The target is the immunity protein Imm1 from Streptomyces; immunity proteins generally protect bacteria from toxins.

Target sequence: MNRTDLAYQVSLTLGDHIDDFDIDAIVEDLIENHDGPLNSIDDIEDTAYWAAVEKHDTTQAHDADATNDDGSEDIAWLGVQAGILVHDNGPEVMILNHEKDGYTSEVMPSTSLPLSLDADHDAMVKAAETALQAAGWETVGDWDDVDTGYTVKVRRA

The starting design is a small protein of 79 residues, built from four helices.

Starting design sequence: SSFIERIFDELEELYENYGHRFSRAKQIEFEALLEEVKRQYRETGDEERVLRRISDVLKDRFIGVYFLLVKAAYRILQQ

The predicted pose of the binder on its target:
Amino acid sequence: MNRTDLAYQVSLTLGDHIDDFDIDAIVEDLIENHDGPLNSIDDIEDTAYWAAVEKHDTTQAHDADATNDDGSEDIAWLGVQAGILVHDNGPEVMILNHEKDGYTSEVMPSTSLPLSLDADHDAMVKAAETALQAAGWETVGDWDDVDTGYTVKVRRA
Amino acid sequence: SSFIERIFDELEELYENYGHRFSRAKQIEFEALLEEVKRQYRETGDEERVLRRISDVLKDRFIGVYFLLVKAAYRILQQ
């Protein structure tokens, strides 16, 4: 498989948006980071593929990532809904940014807590707060019960 | 409609409302995911496998959408 064939495959996944990306740079990135010969983009895990594509987007201004402004807040979500979307793991905590219009983006990826979904409220909250502190965050105020678990405002420690 | 079909509708609504906030690459990725999972469900009928695929990708790449989708799914199941 040569670079021209890989570039064609990448172009097919981008459709009408091919002019917004540096296709050759994507192909070089994929080849350089693959163990052994790369014969098809199908040999690449989807997450790694789209990360390489995103890196070579030529239209992205260096805008802020989804970061705080005066109208948004950072919220920790302690998720305890097992199985509702086939979530088989125990409780997890993550940090999300909520903008005024409801737009929600990632601040801290999910961290699994070393507890079962049967753990009591105080144990879950304590474990979540420990994980938040370890990541450099502190809670602001009390945890609120929500349908999918618990939420609390957070700030960087 | 079935639970998974309502999940597909919710994903489309979330994208309609918030997709313009994604990077260009994430927009393309999300659209590809939605097309893929609908096709997989149409071809296999395997709701659990399709929901697991959705959940895994959203948790990894679209955590804000994952959060909102879980909330919507809870409401659907309470109906």
């Amino acid at each position: 498989m040569n670079r021209t064939d890989l570039a064609y495959q990448v172009s097919l996944t981008l459709g009408d948006h091919i002019d917004d990306f540096d296709i050759d740079a994507i192909v070089e990135d994929l080849i350089e980071n693959h163990d052994g010969p790369l014969n098809s983009i199908d040999d690449i895990e989807d997450t790694a593929y789209w990360a390489a594509v995103e890196k070579h987007d030529t239209t992205q201004a260096h805008d802020a990532d989804a970061t705080n402004d005066d109208g948004s807040e950072d919220i920790a979500w302690l998720g305890v809904q097992a199985g509702i979307l086939v979530h088989d793991n125990g409780p997890e905590v993550m940090i999300l940014n909520h903008e005024k219009d409801g737009y929600t983006s990632e601040v801290m990826p999910s961290t699994s807590l070393p507890l079962s979904l049967d753990a009591d409220h105080d144990a879950m909250v304590k474990a979540a707060e420990t994980a938040l502190q370890a990541a450099g965050w502190e809670t602001v105020g009390d945890w609120d019960d929500v349908d999918t678990g618990y939420t609390v405002k957070v700030r960087r420690a | 409609s079935s639970f998974i079909e309502r999940i597909f509708d919710e994903l489309e609504e979330l994208y309609e409302n918030y997709g313009h906030r994604f990077s260009r690459a994430k927009q393309i990725e999300f659209e590809a995911l939605l097309e893929e999972v609908k096709r997989q469900y149409r071809e296999t009928g395997d709701e659990e496998r399709v929901l697991r695929r959705i959940s895994d990708v959203l948790k990894d790449r679209f955590i804000g959408v994952y959060f909102l989708l879980v909330k919507a799914a809870y409401r659907i199941l309470q109906q």

Helix 2 of the binder lies along a target surface formed by His17, Phe21 and Trp50, which its Ile28 touches, with Arg24 in a salt bridge to the target's Asp20. Helix 3 places Arg61 against the target's Glu54 and Lys59 against its Glu92, both as salt bridges. Helix 4 supplies the greasy centre: Ile63, Tyr66, Phe67 and Val70 cover target residues that include Trp77, Met94 and Leu96, while Tyr74 reaches Gln81, Ile84 and Asp147. At the edge, Tyr18 of helix 1 rests on the target's Gly102 and Tyr103. The site is therefore mixed, with aromatic and aliphatic patches bordered by acidic residues.

Nothing here is measured: the structures are predicted, and the calls of stronger or weaker binding derive from scores computed on those predicted interfaces. Each design below is compared with the parent, the best design so far.

## Ile28Leu

This swap, in the middle of binder helix 2, exchanges one aliphatic side chain for another of equal size, and the design ranks better than the parent. Ile28 touches the target's His17, Phe21 and Trp50; Leu28 keeps all three and adds Leu14. The differently branched side chain probably fits this greasy patch more fully. Leu28 is carried forward.

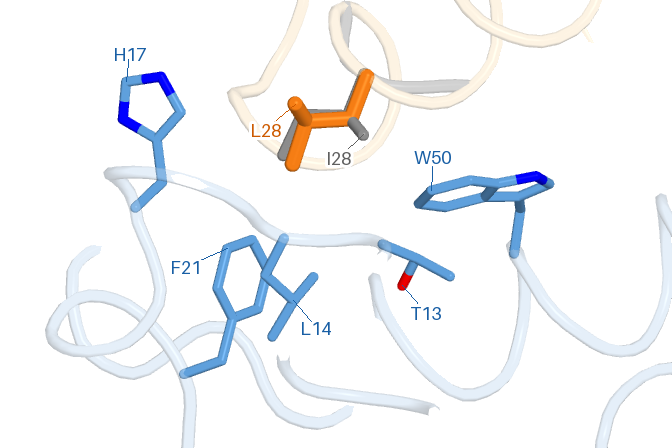
Close-up of Ile28Leu, with the old side chain gray, the new one orange and the target's residues, including Leu14, Phe21 and Trp50, blue. Each close-up shows one of several predicted models, with close polar atoms joined by dashes; a bond that most other predictions lack is treated as absent in the text.

## Tyr18His

At the edge of the site, on helix 1, the binder's Tyr18 becomes histidine; the design ranks far lower. In the parent, the tyrosine side chain hydrogen-bonds to the backbone of the target's Asp101 and lies against Gly102 and Tyr103. With His18 the model finds no placement it trusts, so there are no new contacts to compare. Losing the larger phenol ring is a likely cost. The parent stands.

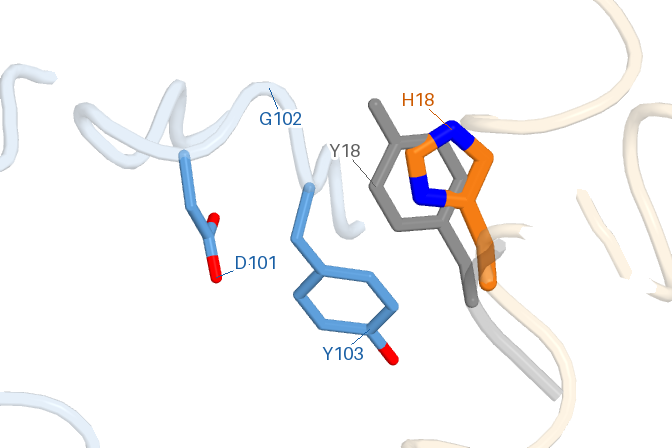
Close-up of Tyr18His beside the target's Asp101, Gly102 and Tyr103.

## Tyr18His and Phe22Tyr

Here the histidine comes with a second swap, Phe22Tyr, in the loop after helix 1. The pair is expected to be a weaker binder than the parent. His18 now touches only the target's Tyr103, without the hydrogen bond to Asp101. Tyr22 gains a hydrogen bond to Tyr103, which Phe22 only grazes, presumably through its added hydroxyl. Elsewhere, the binder's Asp60 loses its hydrogen bond to the target's Thr47, and Tyr66 leaves Trp77. The parent is unchanged.

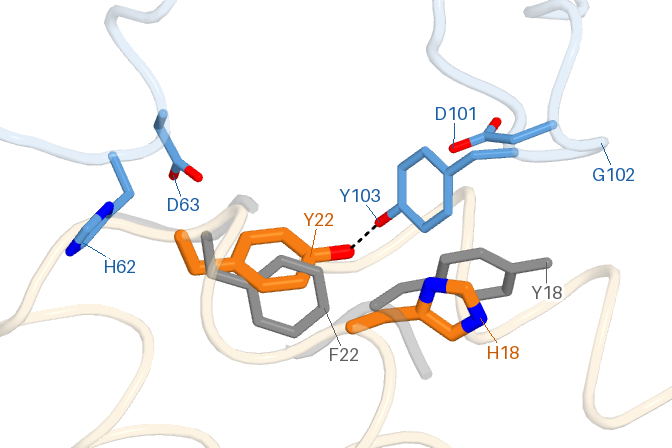
Close-up of Tyr18His and Phe22Tyr near the target's Asp101, Gly102 and Tyr103.

## Tyr18Leu, Arg24Glu and Glu29Asp

Three swaps arrive together, one on helix 1 and two on helix 2, and the modelled interface deteriorates. The parent's Tyr18 holds the Asp101 to Tyr103 stretch of the target, Arg24 pairs with Asp20, and Glu29 touches Trp50. The new model has no trustworthy placement, so the blame cannot be divided. Arg24Glu is a plausible contributor, since it sets a negative charge where the target is already negative. None of the three is kept.

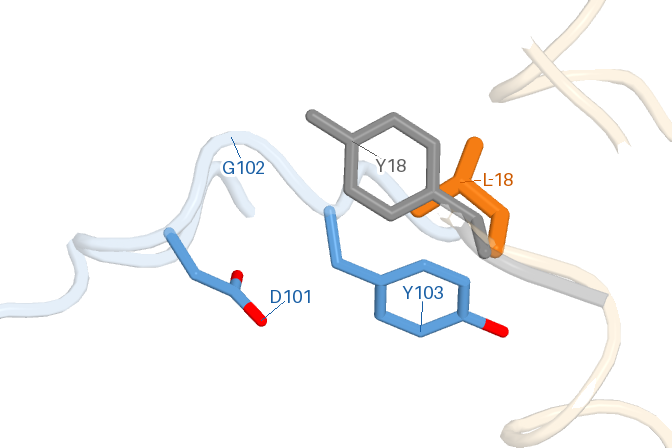
Close-up of Tyr18Leu, laid onto the earlier design's pose, with the target's Asp101, Gly102 and Tyr103.

## Phe22Tyr

The loop swap is now made alone, with Tyr18 left in place, and this design too ranks worse than the parent. Phe22 makes only slight contact with the target's Tyr103, and Tyr22 settles on nothing there. The hydrogen bond from the binder's Asp60 to the target's Thr47 also disappears. A hydroxyl without a partner may be a small burden, but the contacts give no firm explanation. The parent remains.

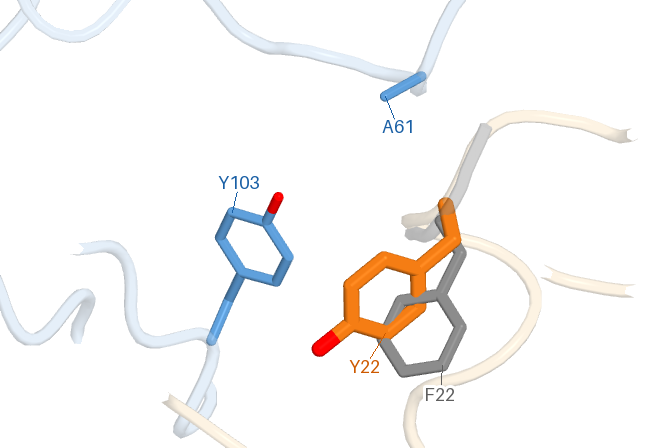
Close-up of Phe22Tyr, with the target's Ala61 and Tyr103.

## Tyr74Phe

Late in helix 4, Tyr74 loses only its hydroxyl, yet the swap is predicted to be severely damaging. In the parent, this tyrosine lies against the target's Gln81, Ile84 and Asp147. The phenylalanine version has no reliable modelled placement. The ring itself is retained, so the polar hydroxyl probably matters beside Gln81 and Asp147, although no hydrogen bond is modelled there. Tyr74 stays in the parent.

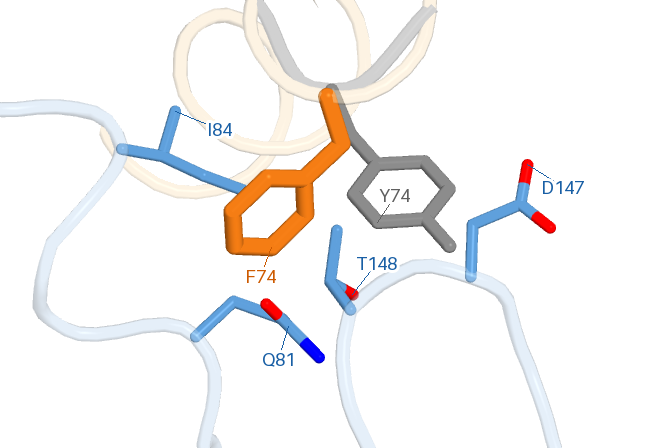
Close-up of Tyr74Phe, laid onto the earlier design's pose, with the target's Gln81, Ile84 and Asp147.

## Tyr18His, Phe22Tyr and Leu77Lys

The earlier pair returns with a third swap, Leu77Lys, near the end of helix 4. This design ranks higher than the parent and replaces it. His18 now touches the target's Gly102 and Tyr103, Tyr22 also lies on Tyr103, and Lys77 keeps Leu77's contact with Ile84. The same pair without Leu77Lys ranked below this same parent, so the lysine makes the difference in that setting. Its own contact hardly changes, which leaves the reason open.

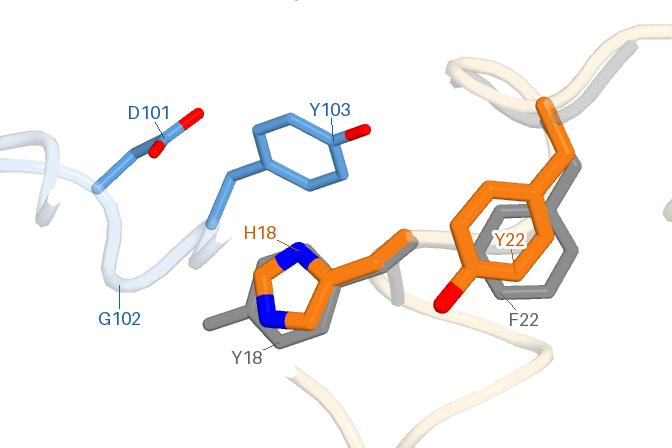
Close-up of Tyr18His and Phe22Tyr, with the target's Asp101, Gly102 and Tyr103.

## Arg53Ile and Lys71Ala

Two basic residues become uncharged, one on helix 3 and one on helix 4, and the modelled interface improves. Arg53 gives up a salt bridge with the target's Asp46, and Ile53 makes no lasting contact in its place. Residue 71 merely brushes Thr148 both before and after. The contacts do not account for the gain, and the two swaps cannot be separated. Both enter the parent.

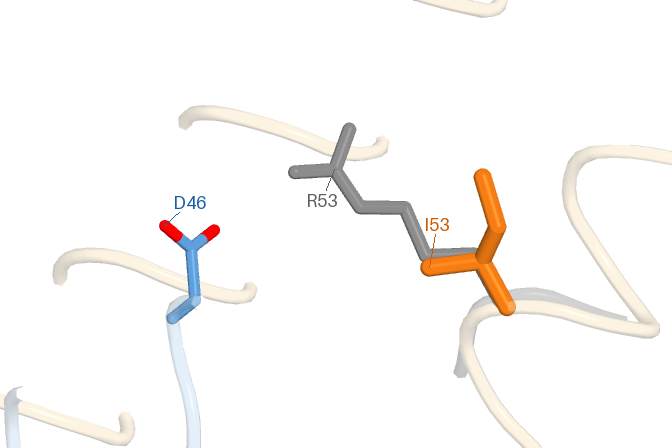
Close-up of Arg53Ile beside the target's Asp46.

## Lys26Met

On helix 2, Lys26 becomes methionine, similar in length but uncharged; the design is expected to be a much weaker binder. Both side chains lie against the target's Glu54, but only lysine offers the opposite charge, a likely reason for the drop. The binder's His18 also loses Gly102, and Tyr66 loses Leu85, while Ala73 picks up Leu85. Lys26 is retained.

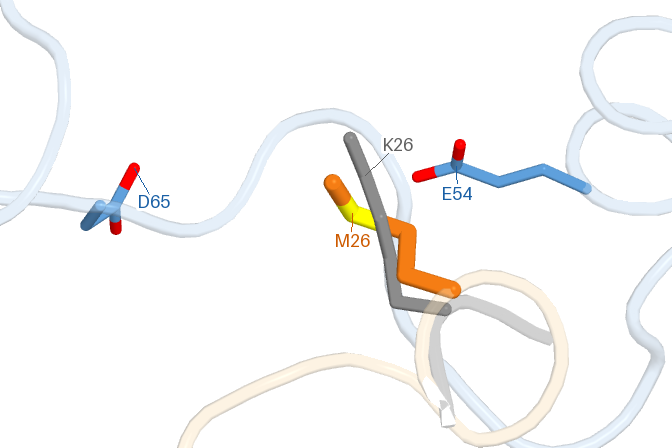
Close-up of Lys26Met near the target's Glu54 and Asp65.

## Phe67Arg

In the greasy centre of helix 4, phenylalanine gives way to arginine, and the design falls far below the parent. Arg67 still touches the target's Trp77 and Leu96, as Phe67 does, so the contact list alone hides the problem. A charged group is probably a poor substitute for an aromatic ring on this apolar surface. The binder's His18, Tyr22 and Ile63 each lose a contact as well. The parent keeps Phe67.

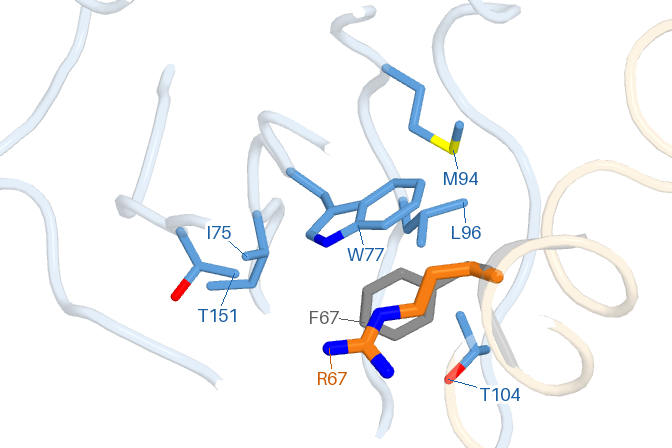
Close-up of Phe67Arg, with the target's Trp77, Met94 and Leu96.

## Arg61Glu

This helix 3 swap reverses a charge, and it is predicted to be highly damaging. Arg61 forms a salt bridge with the target's Glu54 and covers Thr47 and Ala51; Glu61 only skims Thr47. Two like charges facing each other offer the simplest explanation. Ser23 of the binder gains a hydrogen bond to Glu54, which evidently does not compensate. Arg61 remains in the parent.

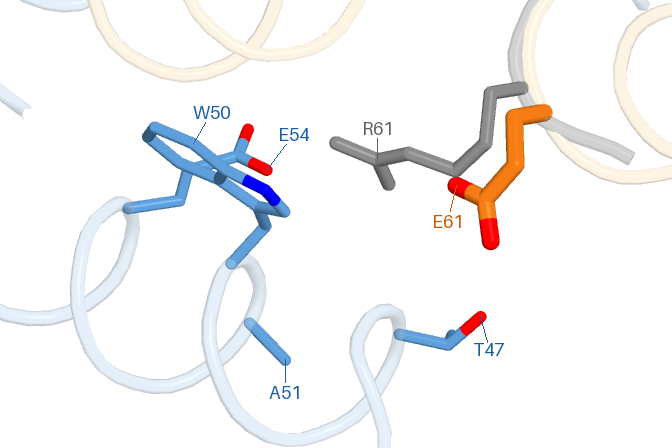
Close-up of Arg61Glu, with the target's Thr47, Ala51 and Glu54.

## Gly64Val

At the start of helix 4, glycine acquires a branched side chain, and the design ranks far worse. Gly64 lies lightly along the target's Leu96, Thr104 and Ser105. Val64 presses on Tyr103, Ser105 and Glu106, and new hydrogen bonds form, including one from the binder's Ile63 backbone to Glu106. Yet His18 and Tyr22 both lose Tyr103. The added bulk probably crowds a tight spot. The parent keeps its glycine.

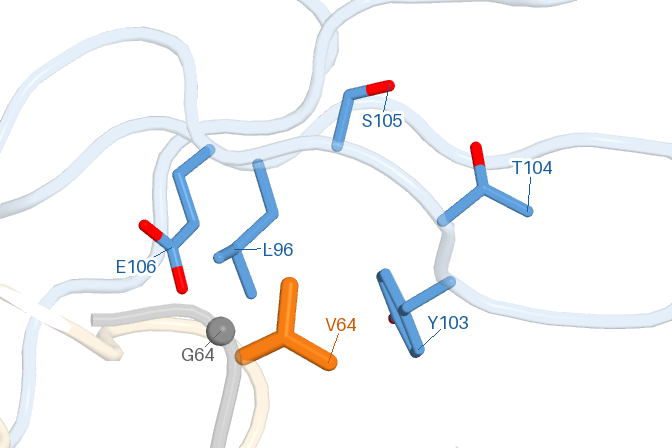
Close-up of Gly64Val, with the target's Tyr103, Ser105 and Glu106.

## Ile63Ala

The neighbouring residue on helix 4 is cut back from isoleucine to alanine, and this design ranks better than the parent. Ile63 touches the target's Met94, Leu96, Glu106, Pro109 and Ser110; Ala63 keeps only Glu106. Meanwhile the binder's Lys59 adds contact with Glu92 and Ser110, perhaps because the smaller side chain leaves it room. That gain comes despite Tyr66 losing a hydrogen bond to Glu92. Ala63 joins the parent.

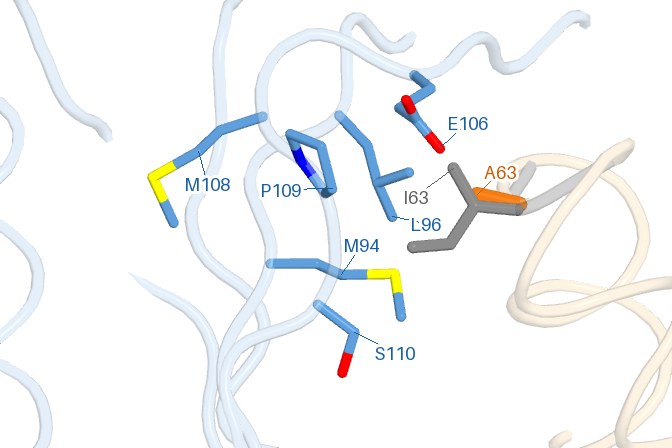
Close-up of Ile63Ala, with the target's Met94, Leu96, Glu106 and Ser110.

## Tyr22Phe, Lys59Asp and Ala73Trp

One loop swap and two helix swaps are combined, and the result is expected to be a far weaker binder. In the parent, Tyr22 lies on the target's Tyr103, Lys59 forms a salt bridge with Glu92, and Ala73 lightly meets Ile84 and Leu85. The model offers no dependable placement for the new version. Lys59Asp, which sets acid against acid, is a reasonable suspect, but no single swap can be held responsible. The parent is unchanged.

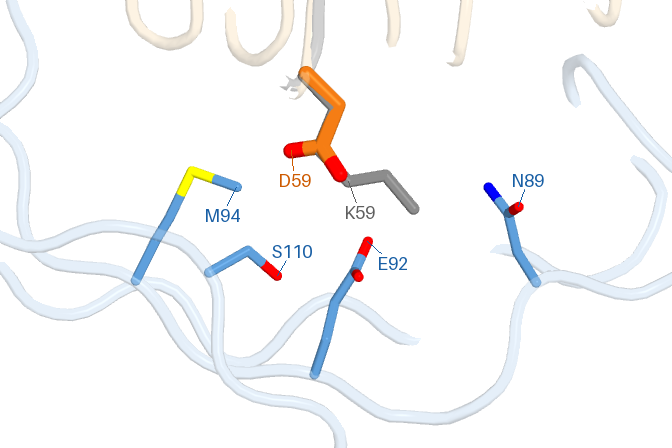
Close-up of Lys59Asp, laid onto the earlier design's pose, with the target's Asn89, Glu92 and Ser110.

## Ala25Glu and Leu51Phe

Ala25 on helix 2 becomes glutamate and Leu51 on helix 3 becomes phenylalanine; together they rank far lower. Ala25 nestles against the target's Phe21, Val53 and Glu54, whereas Leu51 has only light contact with Leu85 and Val86. Again no placement is reliable. A larger, negative side chain beside Glu54 is a likely handicap, though the share of Leu51Phe is unknown. Neither swap is adopted.

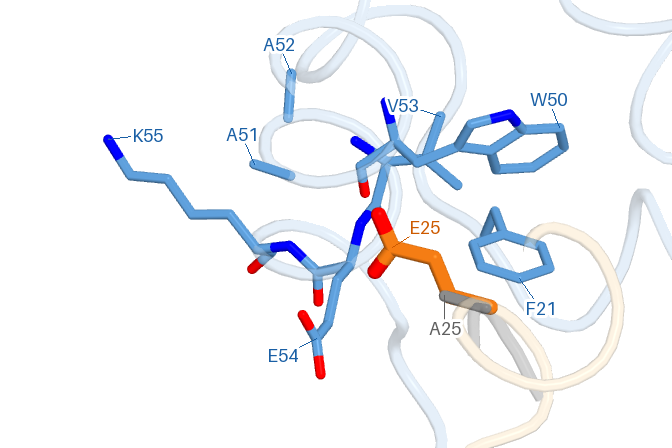
Close-up of Ala25Glu, laid onto the earlier design's pose, with the target's Phe21, Val53 and Glu54.

## Leu68Ser

On helix 4, a greasy leucine becomes a small polar serine, and the swap is predicted to be tolerated, with a ranking about level with the parent. Leu68 rests on the target's Thr104, which Ser68 scarcely reaches. This single contact with a partly polar residue probably contributes little. With no gain to justify a change, the parent keeps Leu68.

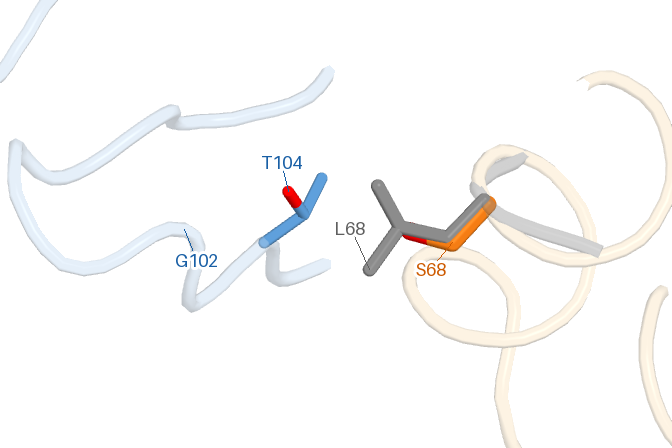
Close-up of Leu68Ser, with the target's Gly102 and Thr104.

## Lys26Asp and Ser55Asp

Two aspartates are introduced, on helices 2 and 3, and the modelled interface is worse than the parent's. Lys26 loses its contact with the target's Glu54, and Ser55 its slight contact with Val86 and Asn89. Arg24 also gives up His17, although Arg21 gains a salt bridge with Asp101. Negative charge near Glu54 is a probable cause, but the two swaps are not separated. The parent stands.

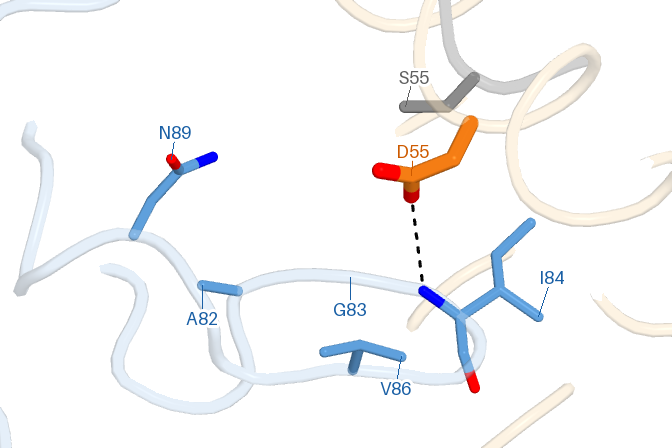
Close-up of Ser55Asp, with the target's Val86 and Asn89.

The best design overall is therefore the one completed by Ile63Ala. It also carries Tyr18His, Phe22Tyr, Ile28Leu, Arg53Ile, Lys71Ala and Leu77Lys, and it is predicted to be a far stronger binder than the starting design.

Final design sequence: SSFIERIFDELEELYENHGHRYSRAKQLEFEALLEEVKRQYRETGDEERVLRIISDVLKDRFAGVYFLLVAAAYRIKQQ

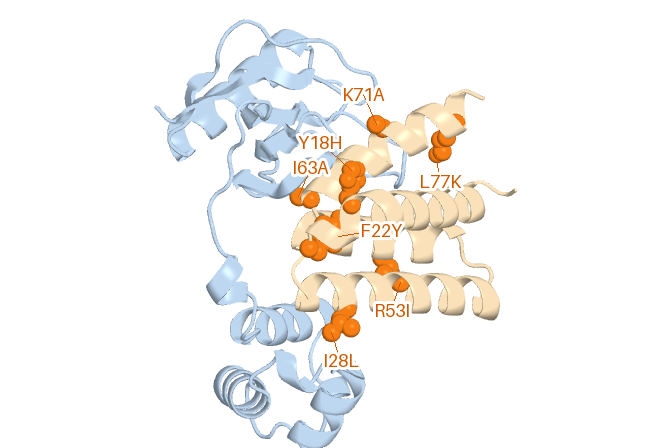
The whole final complex, with the target pale blue, the binder pale orange and the side chains that differ from the start shown as orange spheres.

## What this target wants from a binder

The predictions favor a greasy centre ringed by positive charge. On helix 4, Phe67 should stay aromatic over the target's Trp77 and Leu96, and Tyr74 should keep its hydroxyl near Gln81 and Asp147. On helix 2, leucine serves better than isoleucine at position 28, against Leu14, Phe21 and Trp50.

Around that centre, the target's acidic residues call for basic partners. Arg61 answers Glu54, and Lys26 suits the same residue: both replacements there rank lower, though the aspartate came with a second swap. Arg24 beside Asp20 and Lys59 beside Glu92 fit the pattern, but they were changed only in company.

Where the chains run close, small is safer. Gly64 does not accept valine, and alanine is preferred to isoleucine at position 63. Ala25 may belong here too, although its only test included another swap.

The Tyr103 edge depends on context. His18 and Tyr22 rank well together only once Lys77 is present, where the lysine side chain finally hydrogen-bonds to the backbone of the target's Gly83 and Ile84. Position 68 is forgiving, and the joint gain from Ile53 and Ala71 remains unexplained.

What to avoid, then, is acid facing Glu54, charge over Trp77 and Leu96, and bulk at position 64. Contact counts alone also mislead: Val64 gains contacts and ranks far lower, while Ala63 sheds them and ranks higher.